A two-helix binder on a response regulator: nineteen trials, one residue at a time

The surface this binder covers has two characters. One part is a helix and the strand beside it, where greasy side chains sit among charged ones. The other is a tail rich in phenylalanine at the end of the chain. The target is a response regulator transcription factor from Caldilineaceae, and the binder is a 76-residue minibinder that lays two helices across both parts. Every structure here, and every change in binding, is computed rather than measured.

Target sequence: MASQTILVIEDEASTSKLLSHILRREGYQVHTARTGPEGLRLAHEVQPDLIILDIVLPGMDGYEVCRYLRADPDTEKVPILMLTAMGRPADQRVGFEMGADDYITKPFVLADLLNRIRSIFFFSNSSIF
Starting binder sequence: NEEGLSPEQKEQLRLARELVPYMARLLAAAKRAYAALRAKVKSGTATEDEVDASYVELSRIEIYGRRLRDWYARQQ

Backbone model:
């Protein structure tokens, strides 16, 4: 596989630009969405290998986005990493109950984020290297 | 099947062979810890935040363990 594709669903422009820059430097193809509905559309069109999803979004929040992704056969298996300021244990529990594969609270350590992404991709790869 | 694998790939398979049963034991321990915390909330000696944090940790262990086990099975 040439490069893996990440969809970032984040309404805050500086965070979205930072994540896109970092992930592209790591060799990933990156698409961004600023709203839940845009994110759902791109998830279907792009068929990303990973979705990074903020919960705090205008209108449709990230929990709803996650629910829709899991309900659609075309996207139900795409790994979802929630990356959000909502850091209370109750918030994280809801994320996992909704079907998130991992959850990182802002602010985050860059190395931790990248390690979690690499872990998701390592286990998602169908071939042994 | 280890034929044709690099030394690094062979080492990853060796580590995974040990890690799969370890993750199973870790999951069992996490389930017991979660259940114990739930009981303590009922008696007033633990908080809902502690239960939720334990659930999150349990979820992470379960997801990682499943991914590792499924990946390892594909290598066999």
């Amino acid at each position: 596989m040439a490069s893996q594709t990440i969809l970032v669903i984040e309404d805050e422009a500086s965070t979205s630009k930072l994540l896109s820059h970092i992930l592209r430097r790591e060799g990933y193809q990156v698409h961004t969405a600023r709203t839940g509905p845009e994110g759902l559309r791109l998830a279907h069109e792009v068929q990303p290998d990973l979705i990074i999803l903020d919960i705090v979004l205008p209108g449709m929040d990230g929990y709803e986005v996650c629910r829709y992704l899991r309900a659609d056969p075309d996207t139900e298996k795409v790994p979802i990493l929630m990356l959000t300021a909502m850091g209370r244990p109750a918030d994280q529990r809801v994320g996992f109950e909704m079907g998130a594969d991992d959850y990182i609270t802002k602010p985050f350590v860059l190395a931790d984020l990248l390690n979690r992404i690499r872990s998701i991709f390592f286990f998602s790869n169908s071939s042994i290297f | 099947n280890e034929e044709g694998l690099s030394p690094e790939q062979k080492e990853q398979l060796r580590l995974a062979r040990e890690l799969v049963p370890y993750m199973a034991r870790l999951l069992a321990a996490a389930k017991r810890a979660y259940a114990a915390l739930r009981a303590k909330v009922k008696s007033g000696t633990a908080t809902e935040d502690e239960v939720d944090a334990s659930y999150v940790e349990l979820s992470r262990i379960e997801i990682y363990g499943r991914r590792l086990r499924d990946w390892y099975a594909r290598q066999q």

In the starting design, binder helix 2 does most of the work. D52 pairs with the target's R93, V56 and I63 rest against F96, and R60 forms a salt bridge with D102. Farther along, R67 pairs with D101, while Y64, L68 and W71 meet the phenylalanine tail at F122 and F123. Helix 1 adds lighter contacts, such as Q12 against F129. Each trial changes one binder residue in the best design so far, the incumbent, and a mutation is carried forward only if it is predicted to beat that incumbent.

Trial 1 is R60K, in the middle of binder helix 2. It is predicted to be strongly deleterious, and the incumbent stays. R60 lies against the target's F96, forms a salt bridge with D102 and hydrogen-bonds to the backbone of Y103, all despite the like charge of R116 nearby. With K60, the model no longer settles on a reliable docked arrangement. Lysine keeps the positive charge, so charge alone is probably not enough here; arginine's larger, flatter group can serve several partners at once.

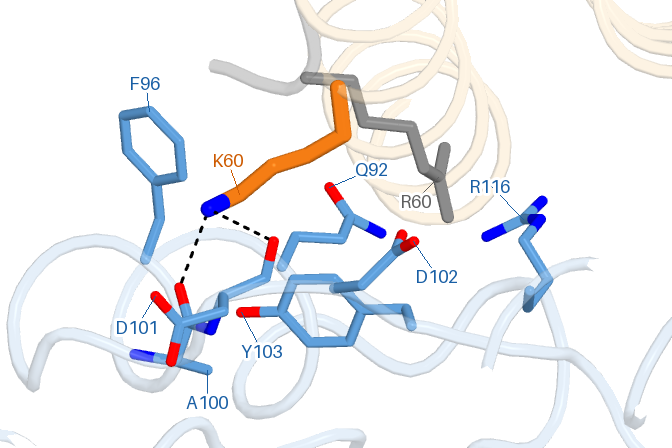
R60K on the binder, with the old side chain in gray, the new one in orange and target residues including F96, D102, Y103 and R116 in blue. The close-ups each come from a single predicted structure, whose polar contacts are dashed; the discussion ignores those that don't recur across predictions.

Trial 2 is S59E, one residue earlier on the same helix. This too is predicted to be strongly damaging, so the starting design remains the incumbent. S59 is a small side chain touching the target's F96. Glutamate puts a negative charge beside that aromatic ring, and the docking prediction loses its confidence. A likely reason is that the charge gains no partner to repay it for sitting against a greasy surface.

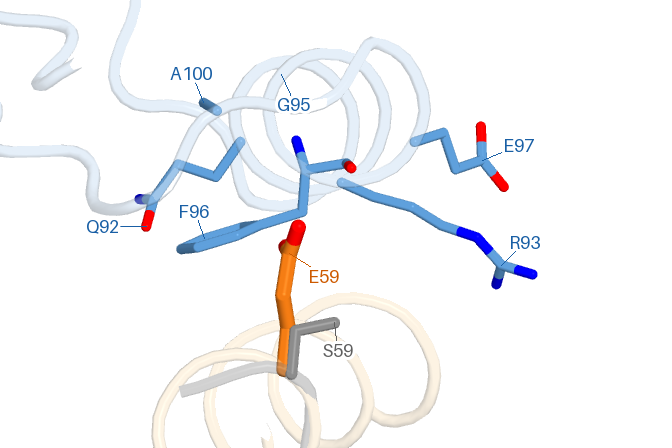
S59E laid onto the earlier design's pose, near the target's R93, F96 and E97.

Trial 3 is D52W, near the start of helix 2. The change is predicted to be highly deleterious and is dropped. D52 touches the target's P89 and A90 and makes a salt bridge with R93. Tryptophan is large and uncharged, so it cannot keep that salt bridge, and no trustworthy pose comes back. Losing the charge pairing probably matters, though the added bulk may contribute.

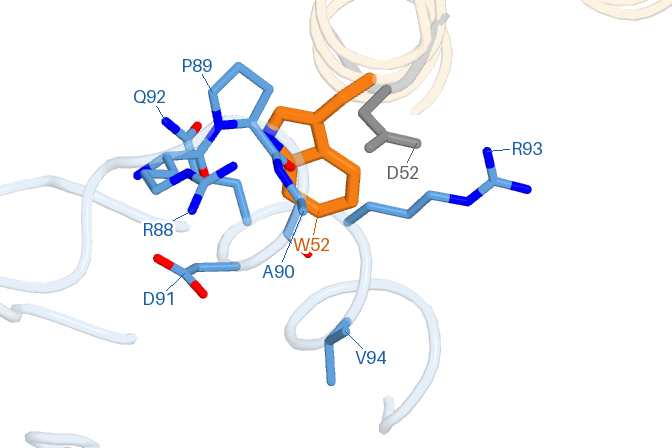
D52W laid onto the earlier design's pose, around the target's P89, A90 and R93.

Trial 4 is S59V, returning to the position beside F96. It is predicted to be neutral, so the incumbent is kept. V59 still touches F96, as serine did. Elsewhere the contacts reshuffle: binder Q12 gains a hydrogen bond to the backbone of F122, while Y64 loses F123 and W71 loses F122. Taken with S59E, this suggests the spot accepts a small uncharged side chain, greasy or polar, but not a negative one.

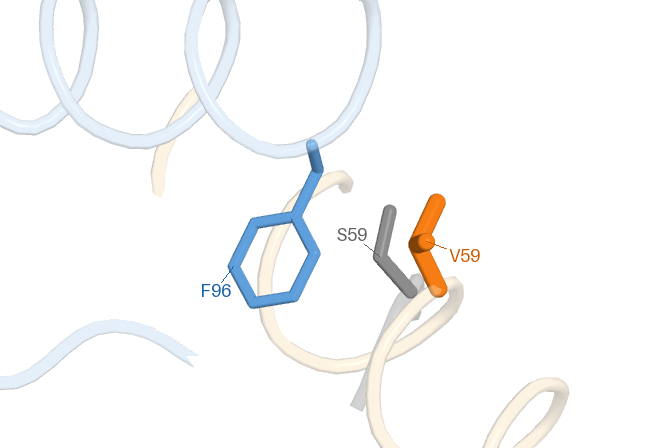
S59V on the binder, facing the target's F96.

Trial 5 is R74K, near the end of helix 2. The prediction is strongly deleterious, and the mutation is not kept. R74 hydrogen-bonds to the backbone of the target's F123 and N125. Lysine carries the same charge, yet the model cannot place the binder with confidence. Keeping the positive charge is evidently not sufficient in this design, but the contacts alone do not say why.

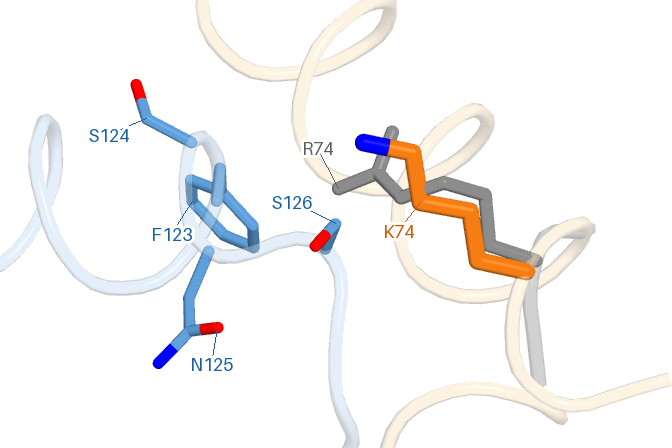
R74K laid onto the earlier design's pose, beside the target's F123, S124, N125 and S126.

Trial 6 is R74M, at the same position. Again the mutation is predicted to be severely damaging, and the incumbent stands. Methionine is long but uncharged, and its side chain cannot donate the hydrogen bonds R74 makes to the tail's backbone. Confidence in the docked complex disappears here as well. Those lost bonds are a plausible cause, not an established one.

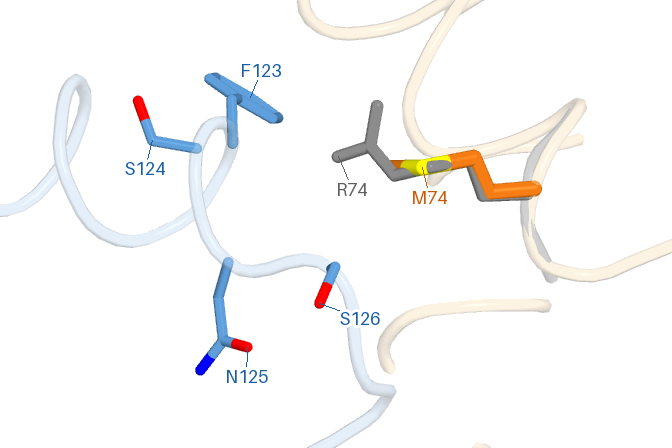
R74M laid onto the earlier design's pose, beside the target's F123, S124, N125 and S126.

Trial 7 is V56Y, facing the target's helix. It is predicted to be strongly deleterious and goes no further. V56 nestles against Q92, R93 and F96. Tyrosine is much larger and brings a polar hydroxyl, and the predicted complex becomes unreliable. The simplest inference is size: a compact side chain fits between these residues, and a bulky ring may not.

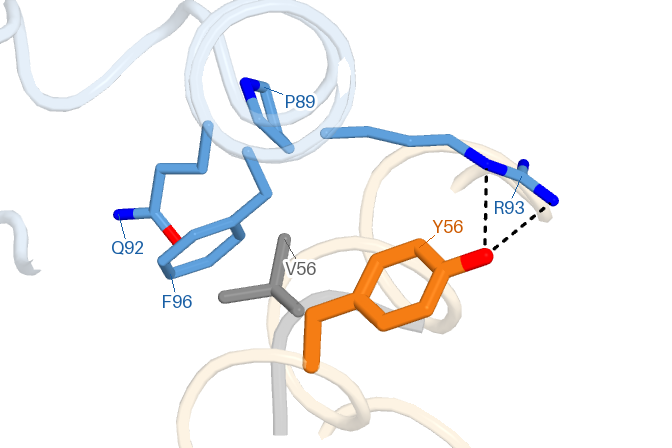
V56Y on the binder, with the target's P89, Q92, R93 and F96.

Trial 8 is I63K, one turn beyond S59 and R60. Predicted to be heavily damaging, it leaves the incumbent unchanged. I63 is a greasy side chain against F96 and D101 of the target. Lysine might seem able to pair with D101, but the model finds no dependable pose. Placing a charge where a greasy side chain meets F96 is the likely cost.

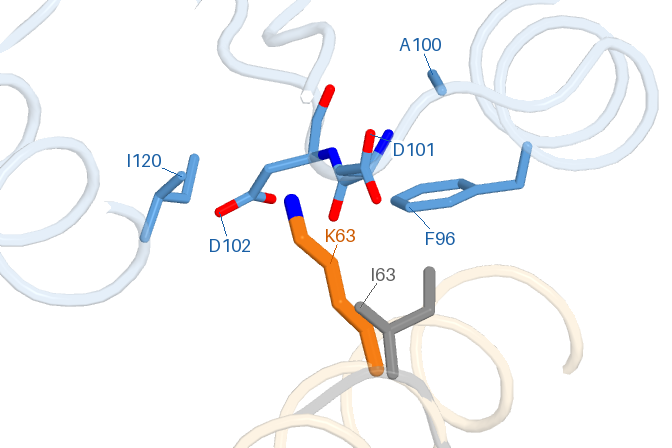
I63K laid onto the earlier design's pose, near the target's F96, D101, D102 and I120.

Trial 9 is V51A, at the edge of helix 2. It is predicted to be tolerated, with no real gain or loss, so the incumbent is retained. V51 only grazes the target's R93, and the smaller A51 makes no lasting contact at all. R74 also loses its hydrogen bond to the backbone of N125. Trimming a side chain that contributes so little would be expected to change little.

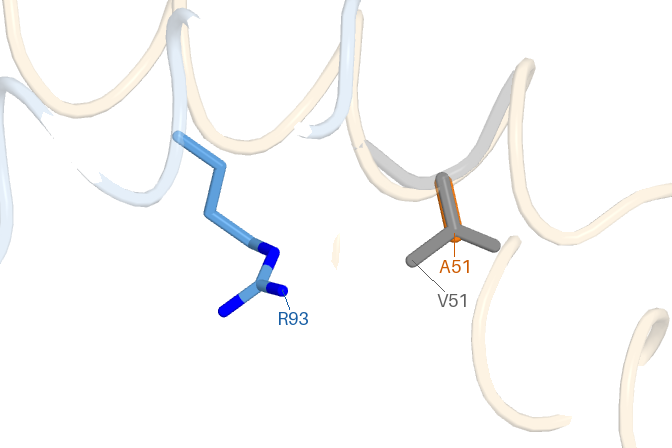
V51A on the binder, with the target's R93.

Trial 10 is S43A, at the far end of helix 1. It is predicted to be beneficial, and S43A becomes the incumbent. Neither serine nor alanine touches the target here. Elsewhere Q12 gains a hydrogen bond to the backbone of F122, L19 reaches F123 and D49 reaches P89, while Y64, W71 and R74 each lose a contact in the tail. Much of this reshuffling also appeared with the neutral S59V, so the contacts do not explain the gain.

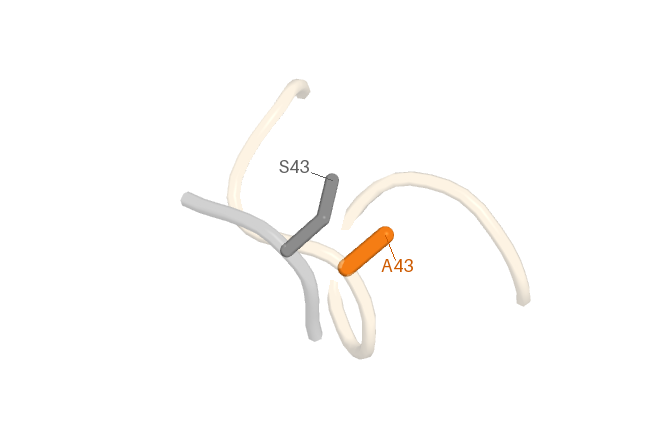
S43A on the binder, where no target residue is close enough to be drawn.

Trial 11 is L13F, on helix 1 and built on S43A. The outcome is predicted to be strongly deleterious, and the incumbent holds. L13 touches the target's F129, whereas the larger F13 makes no stable contact. Y64 gains F123, but L5 loses F129, L19 loses F123 and D49 loses P89. The bulkier ring probably does not fit where leucine did, even though it is just as greasy.

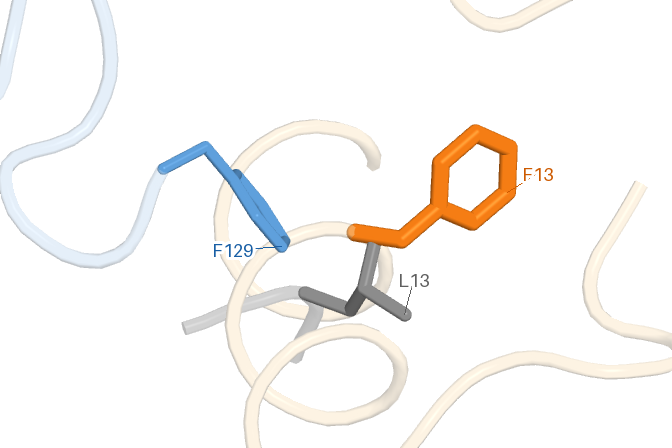
L13F on the binder, near the target's F129.

Trial 12 is R67A, on helix 2. This is predicted to be severely deleterious, so R67 stays. In the incumbent, R67 makes a salt bridge with the target's D101. Alanine has neither the charge nor the length to replace it, and the prediction fails to hold the binder in a clear position. Loss of that pairing is the natural inference.

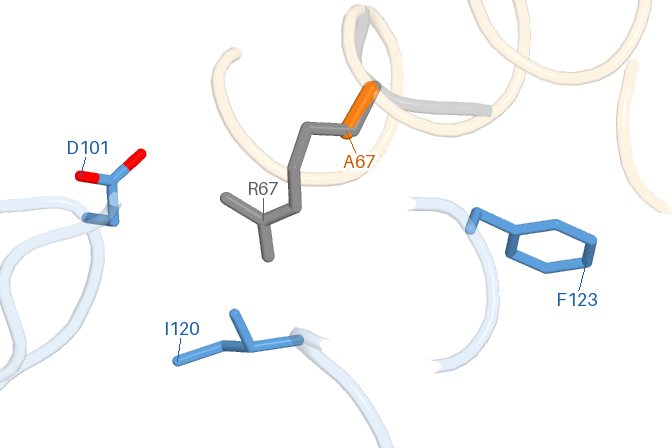
R67A laid onto the earlier design's pose, near the target's D101, I120 and F123.

Trial 13 is R60K again, now on the S43A incumbent. It is predicted to be strongly damaging once more, and is rejected. R60 has the same partners as before: F96, the salt bridge with D102 and the hydrogen bond to the backbone of Y103. Lysine again leaves no convincing docked pose. The repeat supports the inference that this site needs arginine's shape as well as its charge.

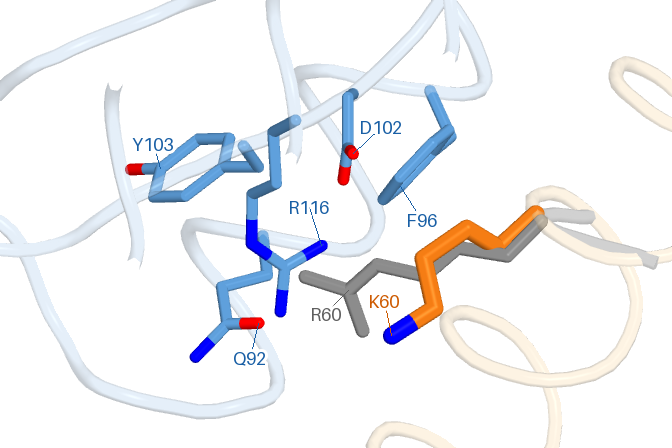
R60K laid onto the earlier S43A design's pose, near the target's F96, D102, Y103 and R116.

Trial 14 is Q12K, on helix 1 facing the tail. It is predicted to be advantageous, and the incumbent becomes S43A/Q12K. Q12 hydrogen-bonds to the backbone of F122 and touches F122 and F129. K12 keeps that bond, adds another to the backbone of S127, and trades F129 for F123. Y64 also gains D102, S119 and I120, while W71 loses a hydrogen bond to S127. The longer side chain's extra reach may help.

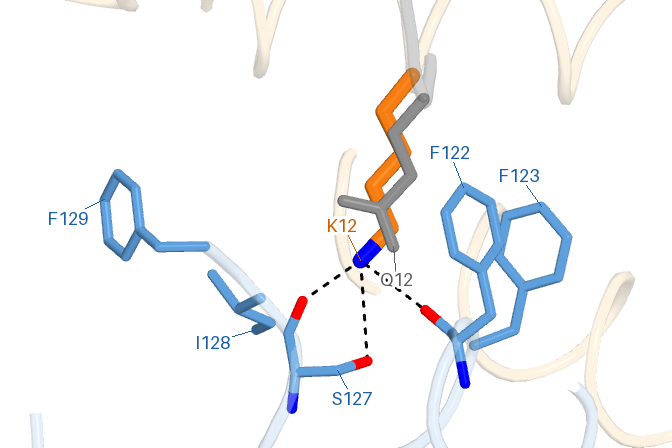
Q12K on the binder, among the target's F122, F123, S127, I128 and F129.

Trial 15 is A53M, near the start of helix 2. The mutation is predicted to be beneficial, making S43A/Q12K/A53M the incumbent. Both A53 and M53 touch the target's P89, but methionine offers more greasy surface, which may explain the gain. Away from the site, A16 reaches F122 and E18 forms a salt bridge with R118. K12 gains I128 but loses its contacts with F122, including the backbone hydrogen bond.

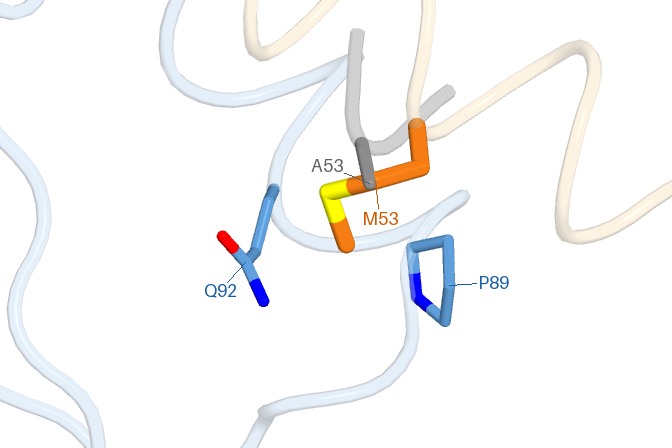
A53M on the binder, beside the target's P89 and Q92.

Trial 16 is Y64R, on helix 2. It is predicted to be strongly deleterious, and Y64 is kept. Y64 hydrogen-bonds to both D102 and R116 of the target. Arginine could in principle pair with D102, but it also brings a positive charge towards R116, and the model loses a confident pose. Repulsion between like charges is a reasonable suspect.

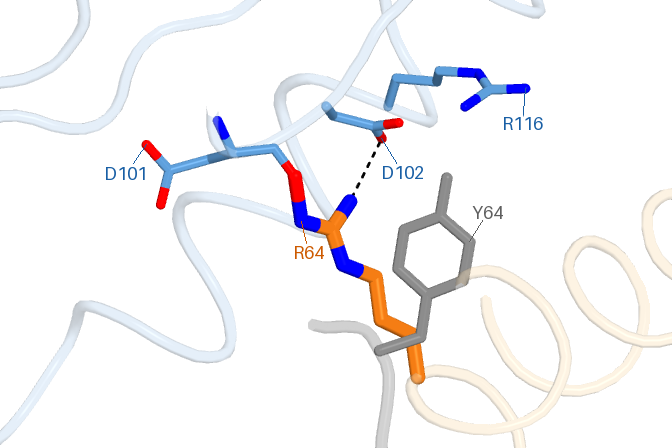
Y64R on the binder, near the target's D101, D102 and R116.

Trial 17 is I63D, revisiting the greasy contact with F96 and D101. It is predicted to be highly damaging, leaving the incumbent in place. D63 holds no stable contact, and the whole binder shifts. K12 loses S127 and I128, though it regains F122, and L15 and L19 find new neighbors in R118 and N115. Lysine failed here too, so a charge of either sign appears unwelcome; aspartate would also face the like charge of D101.

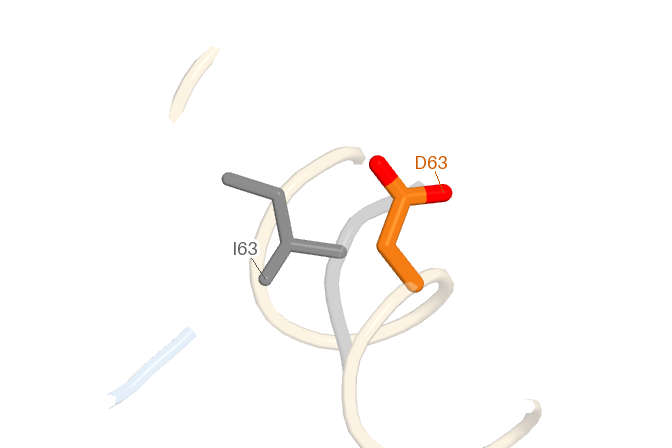
I63D with the old binder laid onto the new pose, where no target residue is close enough to be drawn.

Trial 18 is R74L, back at the end of helix 2. This one is predicted to be neutral, so the incumbent does not change. R74 hydrogen-bonds to the backbone of F123 and touches N125; L74 only brushes N125, S126 and S127. V20 gains F122, and W71 loses I128. Lysine and methionine failed here in the starting design, but this background differs, and the contacts do not settle why leucine is accepted.

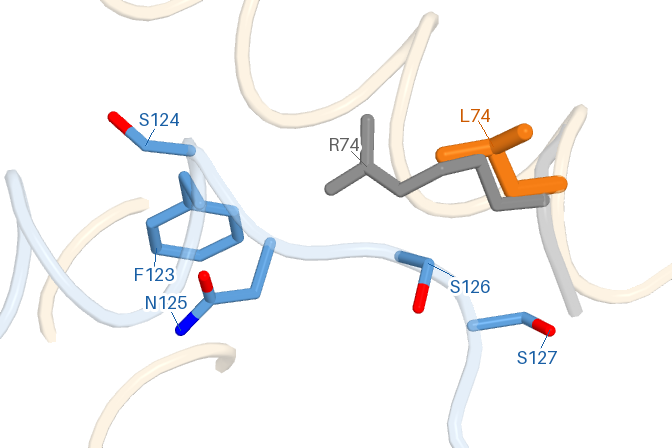
R74L on the binder, along the target's F123, S124, N125, S126 and S127.

Trial 19 is L68K, facing the tail. It is predicted to be tolerated, about level with the incumbent, and is not carried forward. L68 touches F123, while K68 has no lasting contact. In exchange, Y22 reaches S119, R67 reaches I120 and W71 hydrogen-bonds to the backbone of S126. These new contacts may offset the lost one.

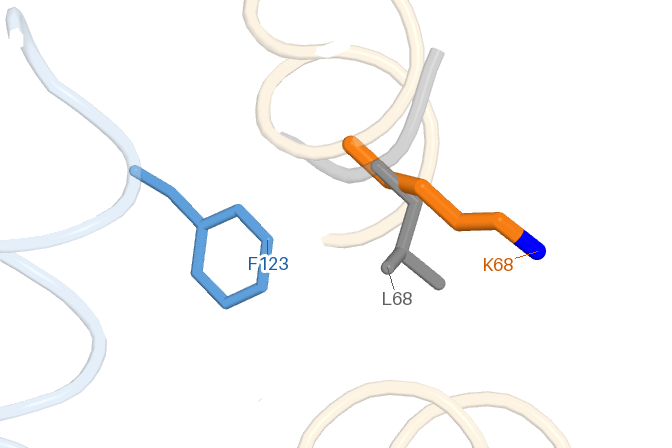
L68K on the binder, facing the target's F123.

The best design overall is therefore S43A/Q12K/A53M, predicted to bind far better than the starting design.

Final binder sequence: NEEGLSPEQKEKLRLARELVPYMARLLAAAKRAYAALRAKVKAGTATEDEVDMSYVELSRIEIYGRRLRDWYARQQ

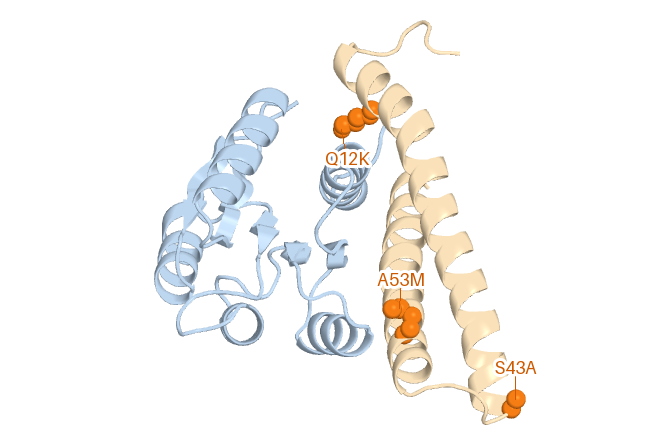
The whole final complex, with the target in pale blue, the binder in pale orange and the side chains that differ from the start as orange spheres.

What does this target want from a binder? The predictions favor a helix 2 that matches each neighbor closely. Near R93, they favor an acid at position 52, though only tryptophan was tried against it. Around F96, they favor compact, greasy side chains at 56 and 63 and a small uncharged one at 59; charges at 59 and 63 are best avoided. Beside the acidic pair D101 and D102, they favor arginine at 60, where lysine fails twice, and at 67, where only alanine was tested. Tyrosine suits position 64, between D102 and R116, better than arginine does. At P89, methionine at 53 is favored over alanine.

The phenylalanine tail is harder to read. Lysine at 12 is favored over glutamine, and leucine at 13 over phenylalanine. Position 68 tolerates losing its contact with F123, and position 74 gives mixed answers that depend on the substitute, the background or both. S43A helps without touching the target, a reminder that a list of contacts does not capture everything behind a prediction.